# Side-chain swaps in a minibinder against glutamate-rich WD repeat-containing protein 1

The target was glutamate-rich WD repeat-containing protein 1 from Poales.

Target sequence: MKFGGHRDEGYAIDWSPVIPGRLISGDCNKCIHLWEPTGDSWKVDSTPFTGHDASVEDLQWSPTEANIFASSSVDGKIAIWDTREGKKPKFIFKAHDADVNVISWNRLASCMIASGSDDGSFSIRDLREIKNDSLVGHFKYHKKPITSVEWSPHEASTLAVSSDDHQLTIWDLSLERDEEEEVEFKAKVKEQVNAPEDLPPQLLFVHQQ

Starting binder sequence: DDSSYSYLKMKINGDDVYAFFRFKKNISFIKYTDEDGNEKARVTFGGKTYEIDNLESYVKVRREYSKYLKSR

A model of the two together, with the target as the first chain:
């Protein structure tokens, strides 16, 4: 994929997986722009999407909904946008106490989004529960900024996370569910699992770089 | 920290990979090194013994352990 003559310094971009040639770009001026293909060229929407209080760090389209995308920002927030409903966030919420460096939308479970923070934590959220308590998991294994989060394209519960600590960790979020079934699981409500703090059961393995 | 765990150190393309196995139940986890220096394990739970010789088998055994915990 080509980025049309723009450096990665201070810009985030993502190509639509649903509408060919459509892309979004975000910059250090808190703005997000939509680009539409027009035959043999591109047209940028002159009205930016606004709502973040600081630089946009990452952007990703919904894997399934053509007009929905997510953004993350230095302001510690994640925003969900609908290109059909104006230039303000459909939802915006505080996701981390520090910069939200990266996000990843789960292609195999499109309601699930992962986010990684500059404080070394990463979180998993269920967007269907955004008004109730969307947080599914919050993990503090890494102690340096998260540099990448990526869902497996093959297994809905598998996530790769990298950090400035020079480690790549692989997680399987399904590994803990068995114990909840034995304890009479309440299907709609989940608390963040922080025990054990040094080696969460979801941590599959660590690749030291 | 009162939990039991073990790990296997594996080499993947010259990089160290640490495969962790945290014991929450009374199970047998026996680590050994083969003649070429590769770390391997034999794990016993639910009356069955599993061999871990590489990363693929490790992932399979971790998932079998999860199934075992569900079935208890």
């Amino acid at each position: 994929m080509k980025f049309g003559g723009h450096r990665d310094e201070g810009y985030a971009i993502d190509w639509s997986p649903v509408i060919p040639g459509r892309l979004i770009s975000g910059d250090c001026n808190k703005c997000i722009h939509l680009w539409e293909p027009t035959g043999d060229s591109w047209k940028v929407d002159s009205t930016p999407f606004t709502g973040h209080d600081a630089s946009v760090e990452d952007l990703q389209w919904s894997p399934t909904e053509a007009n929905i995308f997510a953004s993350s920002s230095v302001d510690g927030k994640i925003a969900i946008w609908d290109t059909r409903e104006g230039k303000k966030p459909k939802f915006i919420f505080k996701a981390h106490d520090a910069d939200v460096n990266v996000i990843s939308w789960n292609r195999l479970a499109s309601c699930m989004i992962a986010s990684g923070s500059d404080d070394g934590s990463f979180s998993i959220r269920d967007l269907r529960e955004i008004k109730n308590d969307s947080l599914v998991g919050h993990f503090k294994y890494h102690k340096k900024p998260i540099t990448s989060v990526e869902w497996s394209p093959h297994e809905a519960s598998t996530l790769a996370v990298s950090s400035d600590d020079h480690q790549l960790t692989i997680w399987d979020l399904s590994l803990e569910r068995d114990e909840e079934e034995e304890v009479e699981f309440k299907a709609k409500v989940k608390e963040q699992v922080n025990a054990p703090e040094d080696l969460p059961p979801q941590l599959l393995f660590v690749h030291q770089q | 920290d009162d939990s039991s765990y073990s790990y296997l150190k594996m080499k993947i393309n010259g990089d160290d990979v640490y495969a962790f196995f945290r014991f929450k139940k009374n199970i047998s986890f026996i680590k050994y090194t083969d003649e070429d220096g590769n770390e391997k394990a034999r794990v016993t739970f639910g009356g069955k013994t599993y061999e871990i010789d590489n990363l693929e088998s490790y992932v399979k055994v971790r998932r079998e352990y999860s199934k075992y915990l569900k079935s208890r």

All structures and binding effects described here were computed, and would need to be confirmed by experiment.

## The binder's strands, loop and helix

The first design applied R22Q+R62A+L69H to the starting binder, which served as the initial template. Binder R22, on the second strand, grazed target L199. In the binder's helix, R62 lay against target L204 and hydrogen-bonded to the backbone of P201 and L203, while L69 rested on target D178. When these swaps were introduced, the complex was predicted to be weaker, and they were dropped. No reliable binding arrangement emerged. Alanine cannot make arginine's side-chain hydrogen bonds, a plausible cost, although no swap was isolated.

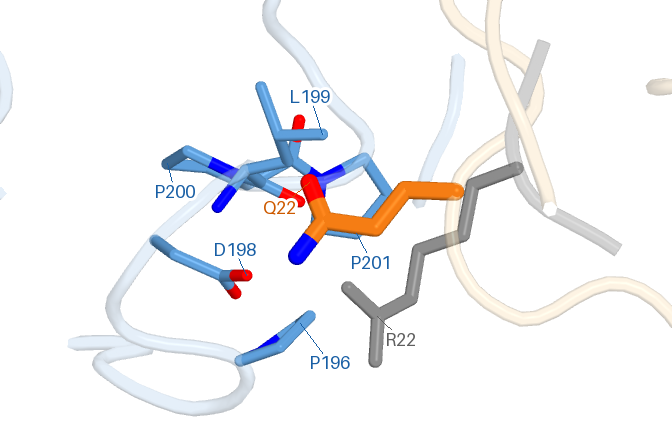
R22Q is shown near target P196, D198, L199, P200 and P201, with the old side chain gray, the new one orange and target residues blue. Each close-up shows one of several predicted models, with close polar atoms joined by dashes; only those that persist from model to model count as bonds in the text.

Y7E replaced a tyrosine on the binder's first strand that had no persistent contact with the target. The binder bearing Y7E outperformed the template in predicted binding and took its place. E7 made no lasting contact either, so direct interactions did not explain the gain. Elsewhere in this model, binder F20 paired with the backbone of target L204 and binder R22 reached target E182, suggesting an indirect effect on how the binder sat.

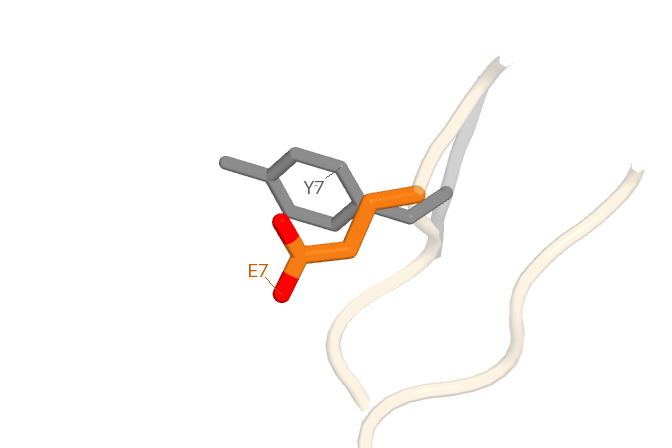
Y7E is shown with no target residue near enough to be drawn.

F20P+Y58H+S66N came next. Binder F20 had nestled against target L199 and L203 besides pairing with L204. Binder Y58 had touched target L204 and hydrogen-bonded to its backbone, and S66 had skimmed target S174, L175 and E176. Benchmarked against the template, this variant ranked far lower for predicted binding and was discarded. It could not be placed reliably. Proline lacks the amide hydrogen used in strand pairing and would also remove the aromatic packing, making F20P the likeliest cause among the three.

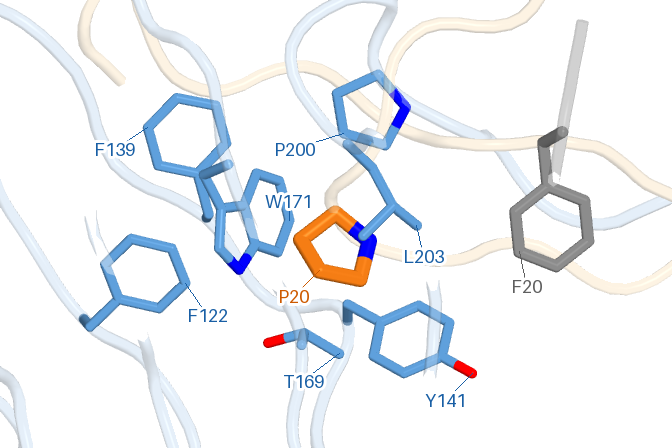
F20P is shown with target residues including F139, Y141, W171, P200 and L203.

K25W altered the loop after the binder's second strand, where the lysine had only brushed target E184. The prediction was a large reduction in binding, and the template stood. The model gave no dependable complex, and so slight an original contact hardly explained the loss. A flexible, positive side chain may have suited this acidic target helix better than a bulky aromatic one.

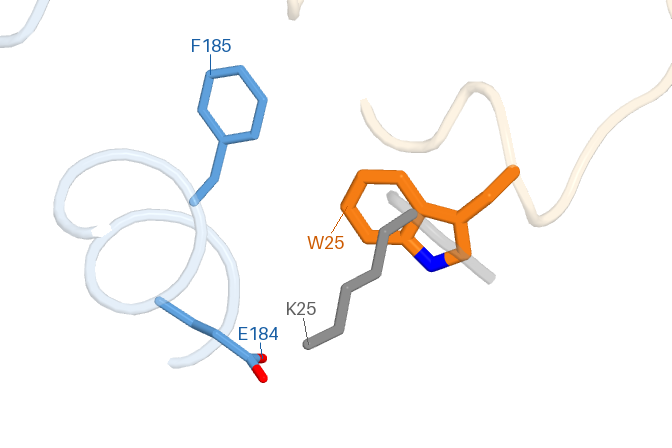
K25W is shown beside target E184 and F185.

In A19P+Y58F+R63K, the swaps fell on binder A19, in marginal contact with target L204 and F205, on Y58, bonded to the target's L204 backbone, and on R63. That arginine had formed salt bridges with target E155 and D172 and a hydrogen bond with T158. With these swaps, the modelled complex was far weaker, and none was kept. Its geometry was uncertain. Proline could have distorted the strand, phenylalanine lacked the hydrogen-bonding hydroxyl, and lysine bridges several partners less readily than arginine, but these costs could not be separated.

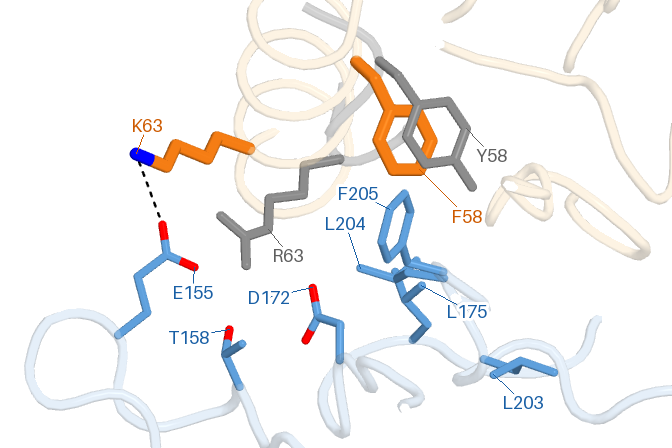
R63K and Y58F are shown with target residues including E155, T158, D172, L204 and F205.

## Around target L175 and the adjoining acidic stretch

S66N was then made alone, at the binder serine lying loosely against target S174, L175 and E176. The binder bearing it was predicted to perform like the template, which was retained. N66 hydrogen-bonded to the backbone of target S174 and leaned on L175, while binder R62 lost its own contact with L175. The gain and loss may have cancelled.

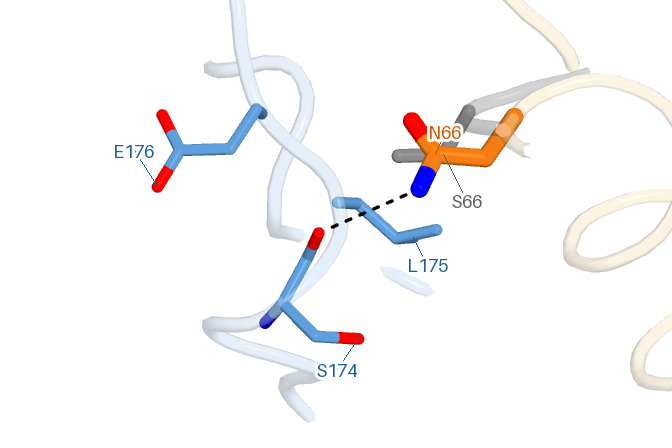
S66N is shown beside target S174, L175 and E176.

D16E+R22K+S66E changed the same serine and two residues of the binder's second strand. D16 had paired backbone to backbone with target Q208. R22 had formed a salt bridge with target E182, lain against F185 and hydrogen-bonded to the L199 backbone. Against the template, the variant ranked much lower for computed binding and was set aside. No trustworthy contacts could be read from it. Lysine may have failed to reproduce the arginine's several interactions, or E66 may have been repelled by target E176.

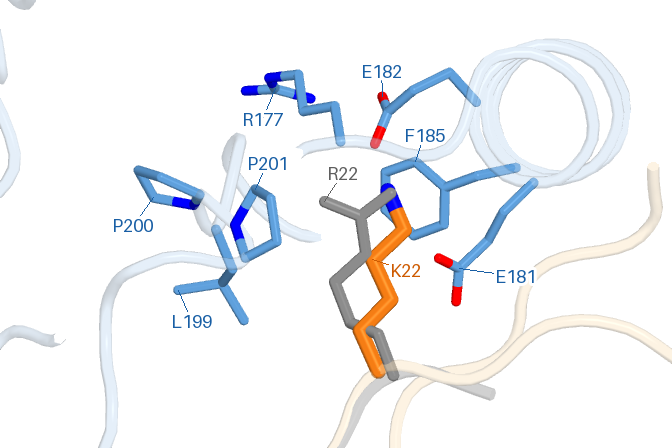
R22K is shown with target residues including E181, E182, F185 and L199.

The next design carried K24I+L55M+R62K. Binder K24 had made salt bridges with target D178 and E180 and touched E181, and binder L55 had rested on target F205. Binder R62 had spanned target L175 and L204 while bonding to the P201 and L203 backbone. The combination was predicted to reduce binding sharply and was not carried forward. The binder found no well-defined position. Isoleucine could not keep the salt bridges of K24, a reasonable but unisolated explanation.

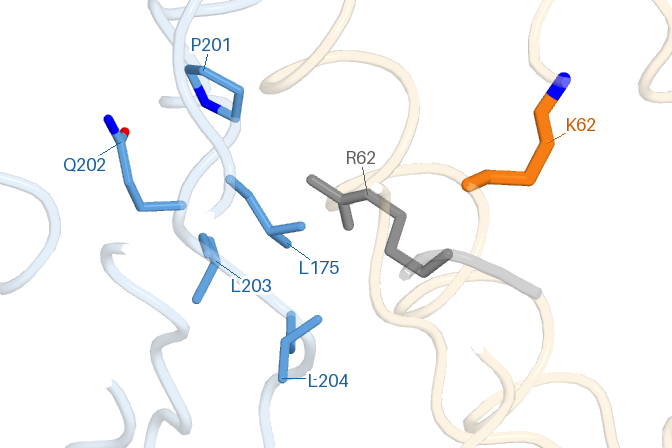
R62K is shown with target L175 and P201 through L204.

I30E+T33E+S66N combined the swap at the lightly engaged binder S66 with two on the third strand, where neither I30 nor T33 had steadily met the target. When these were introduced, the predicted complex was far weaker, and the template was unchanged. No credible interface was obtained. Since S66N alone had been neutral, the glutamates were implicated, perhaps because a charge replacing the hydrophobic I30 disturbed the binder's fold.

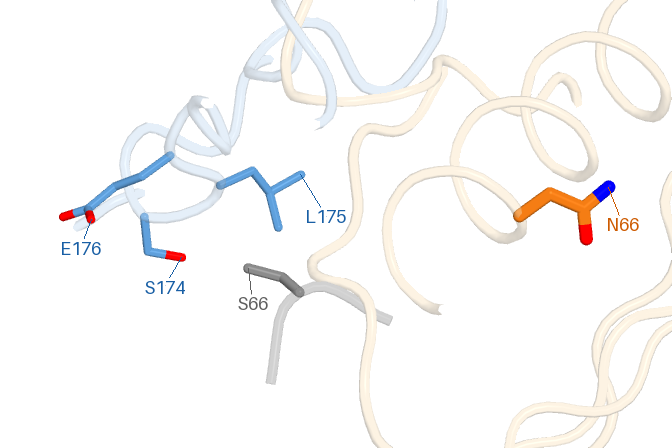
S66N is shown with target S174, L175 and E176.

S28D+R62K+S66N paired the same asparagine with swaps at binder S28, which had no regular target partner, and R62, which held the target's P201 and L203 backbone. The binder bearing them outperformed the template in the prediction, and all three were carried forward. K62 preserved the arginine's contacts, and N66 met target L175 and hydrogen-bonded to the E176 backbone. Binder D2 and S4 gained contacts with target K188, and K25 gained a backbone hydrogen bond to target E184, although R63 lost its bond to target T158. No single swap could be credited, but the tolerance of K62 suggested that its earlier companions, K24I or L55M, had been the liability.

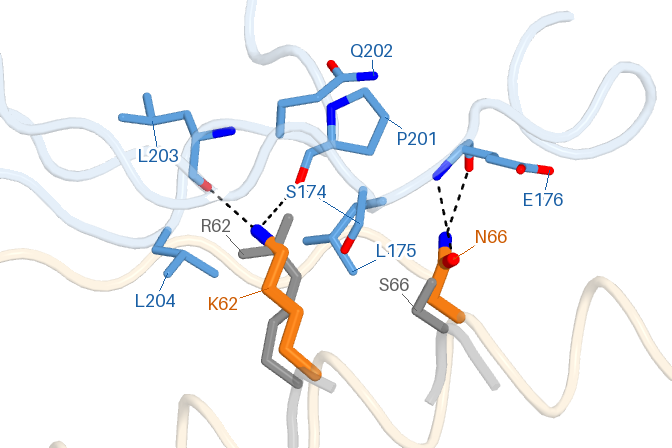
R62K and S66N are shown with target S174 through E176 and P201 through L204.

## The loop facing the target's acidic helix

F23M changed a binder loop residue whose backbone hydrogen-bonded to target E181. Benchmarked against the template, the variant ranked about equally for predicted binding and was not adopted. M23 made the same bond, as expected of an interaction that did not involve the side chain.

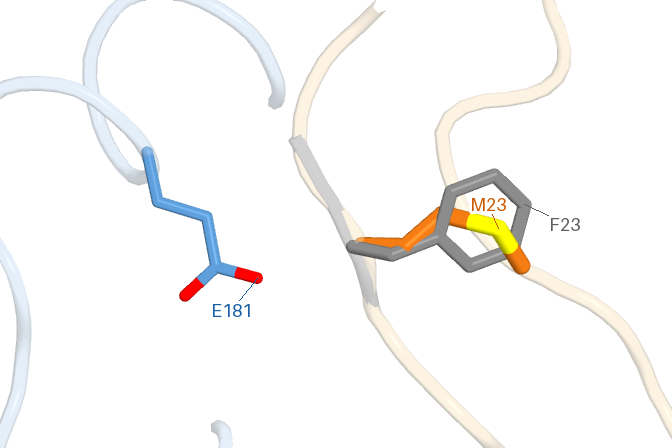
F23M is shown beside target E181.

K25L revisited binder K25, which by now lay against target E184 and bonded to it through the backbone. The computed effect was reduced binding, so lysine stayed. L25 touched target K188 instead of E184, and the contacts of binder S4 with target K188 and binder V59 with target L204 disappeared. Together with K25W, this suggested that hydrophobic side chains were poor substitutes for lysine beside the glutamate-rich helix.

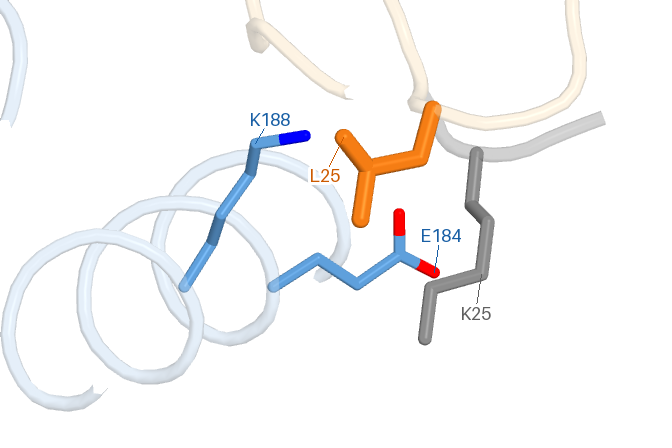
K25L is shown with target E184 and K188.

## The helix over target F205

L55Q placed a polar amide where the binder's leucine had rested on target F205. With this swap, the complex was predicted to be tighter, and the design became the template. Q55 still lay against F205, now joined by binder A19 and Y58, and binder K62 added packing against target P201. Binder D15 and D16 lost their hydrogen bonds to target H207 and Q208, respectively, and V59 left target L204. Glutamine may have let the binder settle more closely around F205, outweighing those losses.

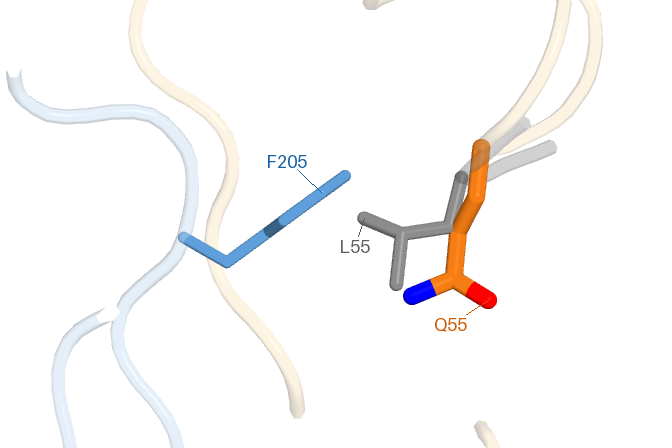
L55Q is shown beside target F205.

I12D+T33E+Y58H altered two binder strand residues without stable target contacts, along with Y58, which touched target L204 and F205 and bonded to the L204 backbone. The resulting binder surpassed the template in predicted binding and replaced it. H58 kept the hydrogen bond and the F205 contact, D12 just reached target H207, and E33 had no steady partner. Binder R22 gained packing against target P201 as K62 lost it, and S4 left target K188. These changes did not single out a cause. They did show that Y58H and T33E could be accommodated, strengthening the earlier suspicions about F20P and I30E.

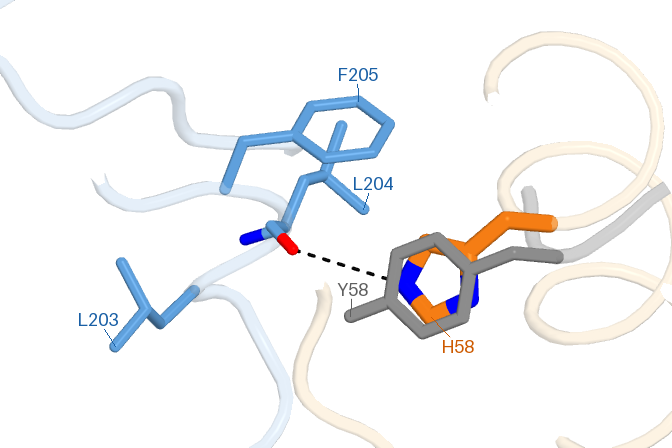
Y58H is shown with target L203, L204 and F205.

## The helix's C-terminal turns and the strand face

K70H replaced a binder lysine that lay along target E176 and formed a salt bridge with it. Compared with the template, the variant ranked about the same for modelled binding, and K70 was retained. H70 bonded to the backbone of target E176 and touched both E176 and D178, while binder R72 lost its salt bridges to target D178 and E180. The new contacts apparently offset the lost charge pairs.

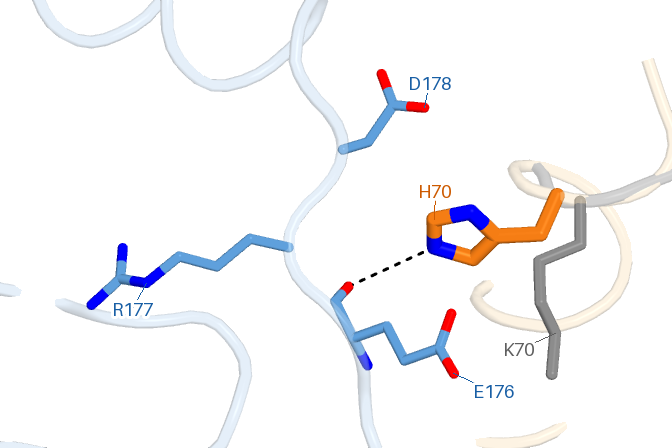
K70H is shown with target E176, R177 and D178.

Y5L+Y18W+N66V involved binder Y5, which covered target P196 and L199, Y18, which paired with the backbone of target V206, and N66, which engaged target L175 and E176. The prediction was a large loss of binding, and the swaps were dropped. The binder's placement was unresolved. Reduced packing by leucine, crowding by tryptophan or the loss of asparagine's hydrogen bond could each have contributed.

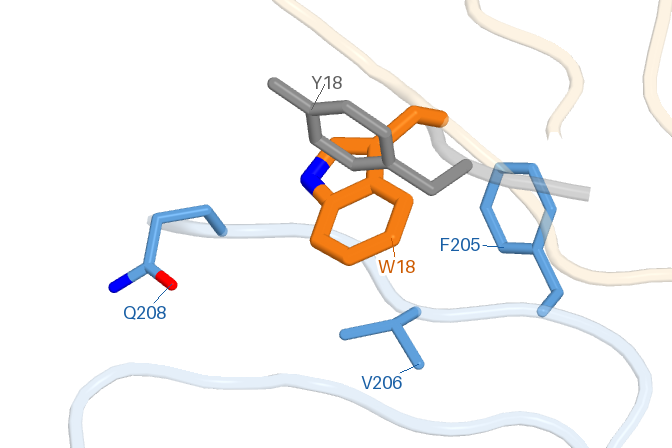
Y18W is shown with target F205, V206 and Q208.

## The assembled interface

The best design carried Y7E+I12D+S28D+T33E+L55Q+Y58H+R62K+S66N. It ranked far above the starting binder in predicted binding, and its interface was modelled with confidence.

Final binder sequence: DDSSYSELKMKDNGDDVYAFFRFKKNIDFIKYEDEDGNEKARVTFGGKTYEIDNQESHVKVKREYNKYLKSR

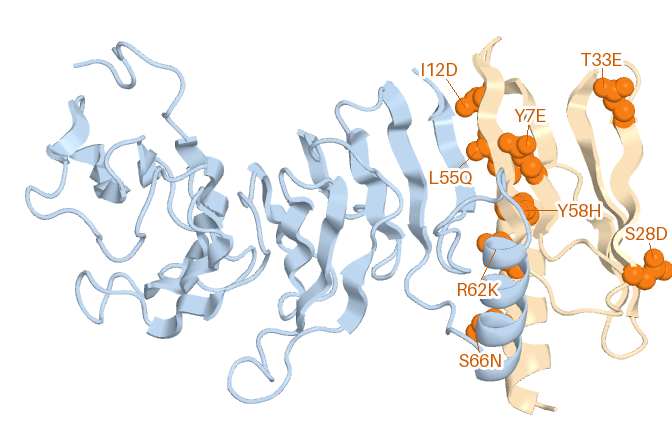
The whole final complex is shown with the target pale blue, the binder pale orange and side chains that differ from the start as orange spheres.

Overall, the predictions favored a binder strand that paired with the backbone of target L204 and V206 through F20 and Y18, with aromatic side chains at binder positions 5 and 20 covering the hydrophobic patch around target L199. Over target F205, polar Q55 was preferred to leucine, alongside binder V17, A19 and V59. Binder position 58 accommodated tyrosine or histidine, and position 62 arginine or lysine, all able to hydrogen-bond to the target's backbone.

The favored designs also met the target's acidic residues with positive side chains: binder R22 at target E181 and E182, K24 at E180, R63 at E155 and D172, and K25 beside E184. Binder positions 23, 66 and 70 each tolerated a single swap, and the added acidic residues that were retained all lay outside the main contacts. The predictions argued most directly against hydrophobic replacements of binder K25. With less certainty, because the swaps came in groups, they also disfavored proline in the pairing strand, a charge at binder position 30, and removal of the positive side chains at binder positions 24 and 62.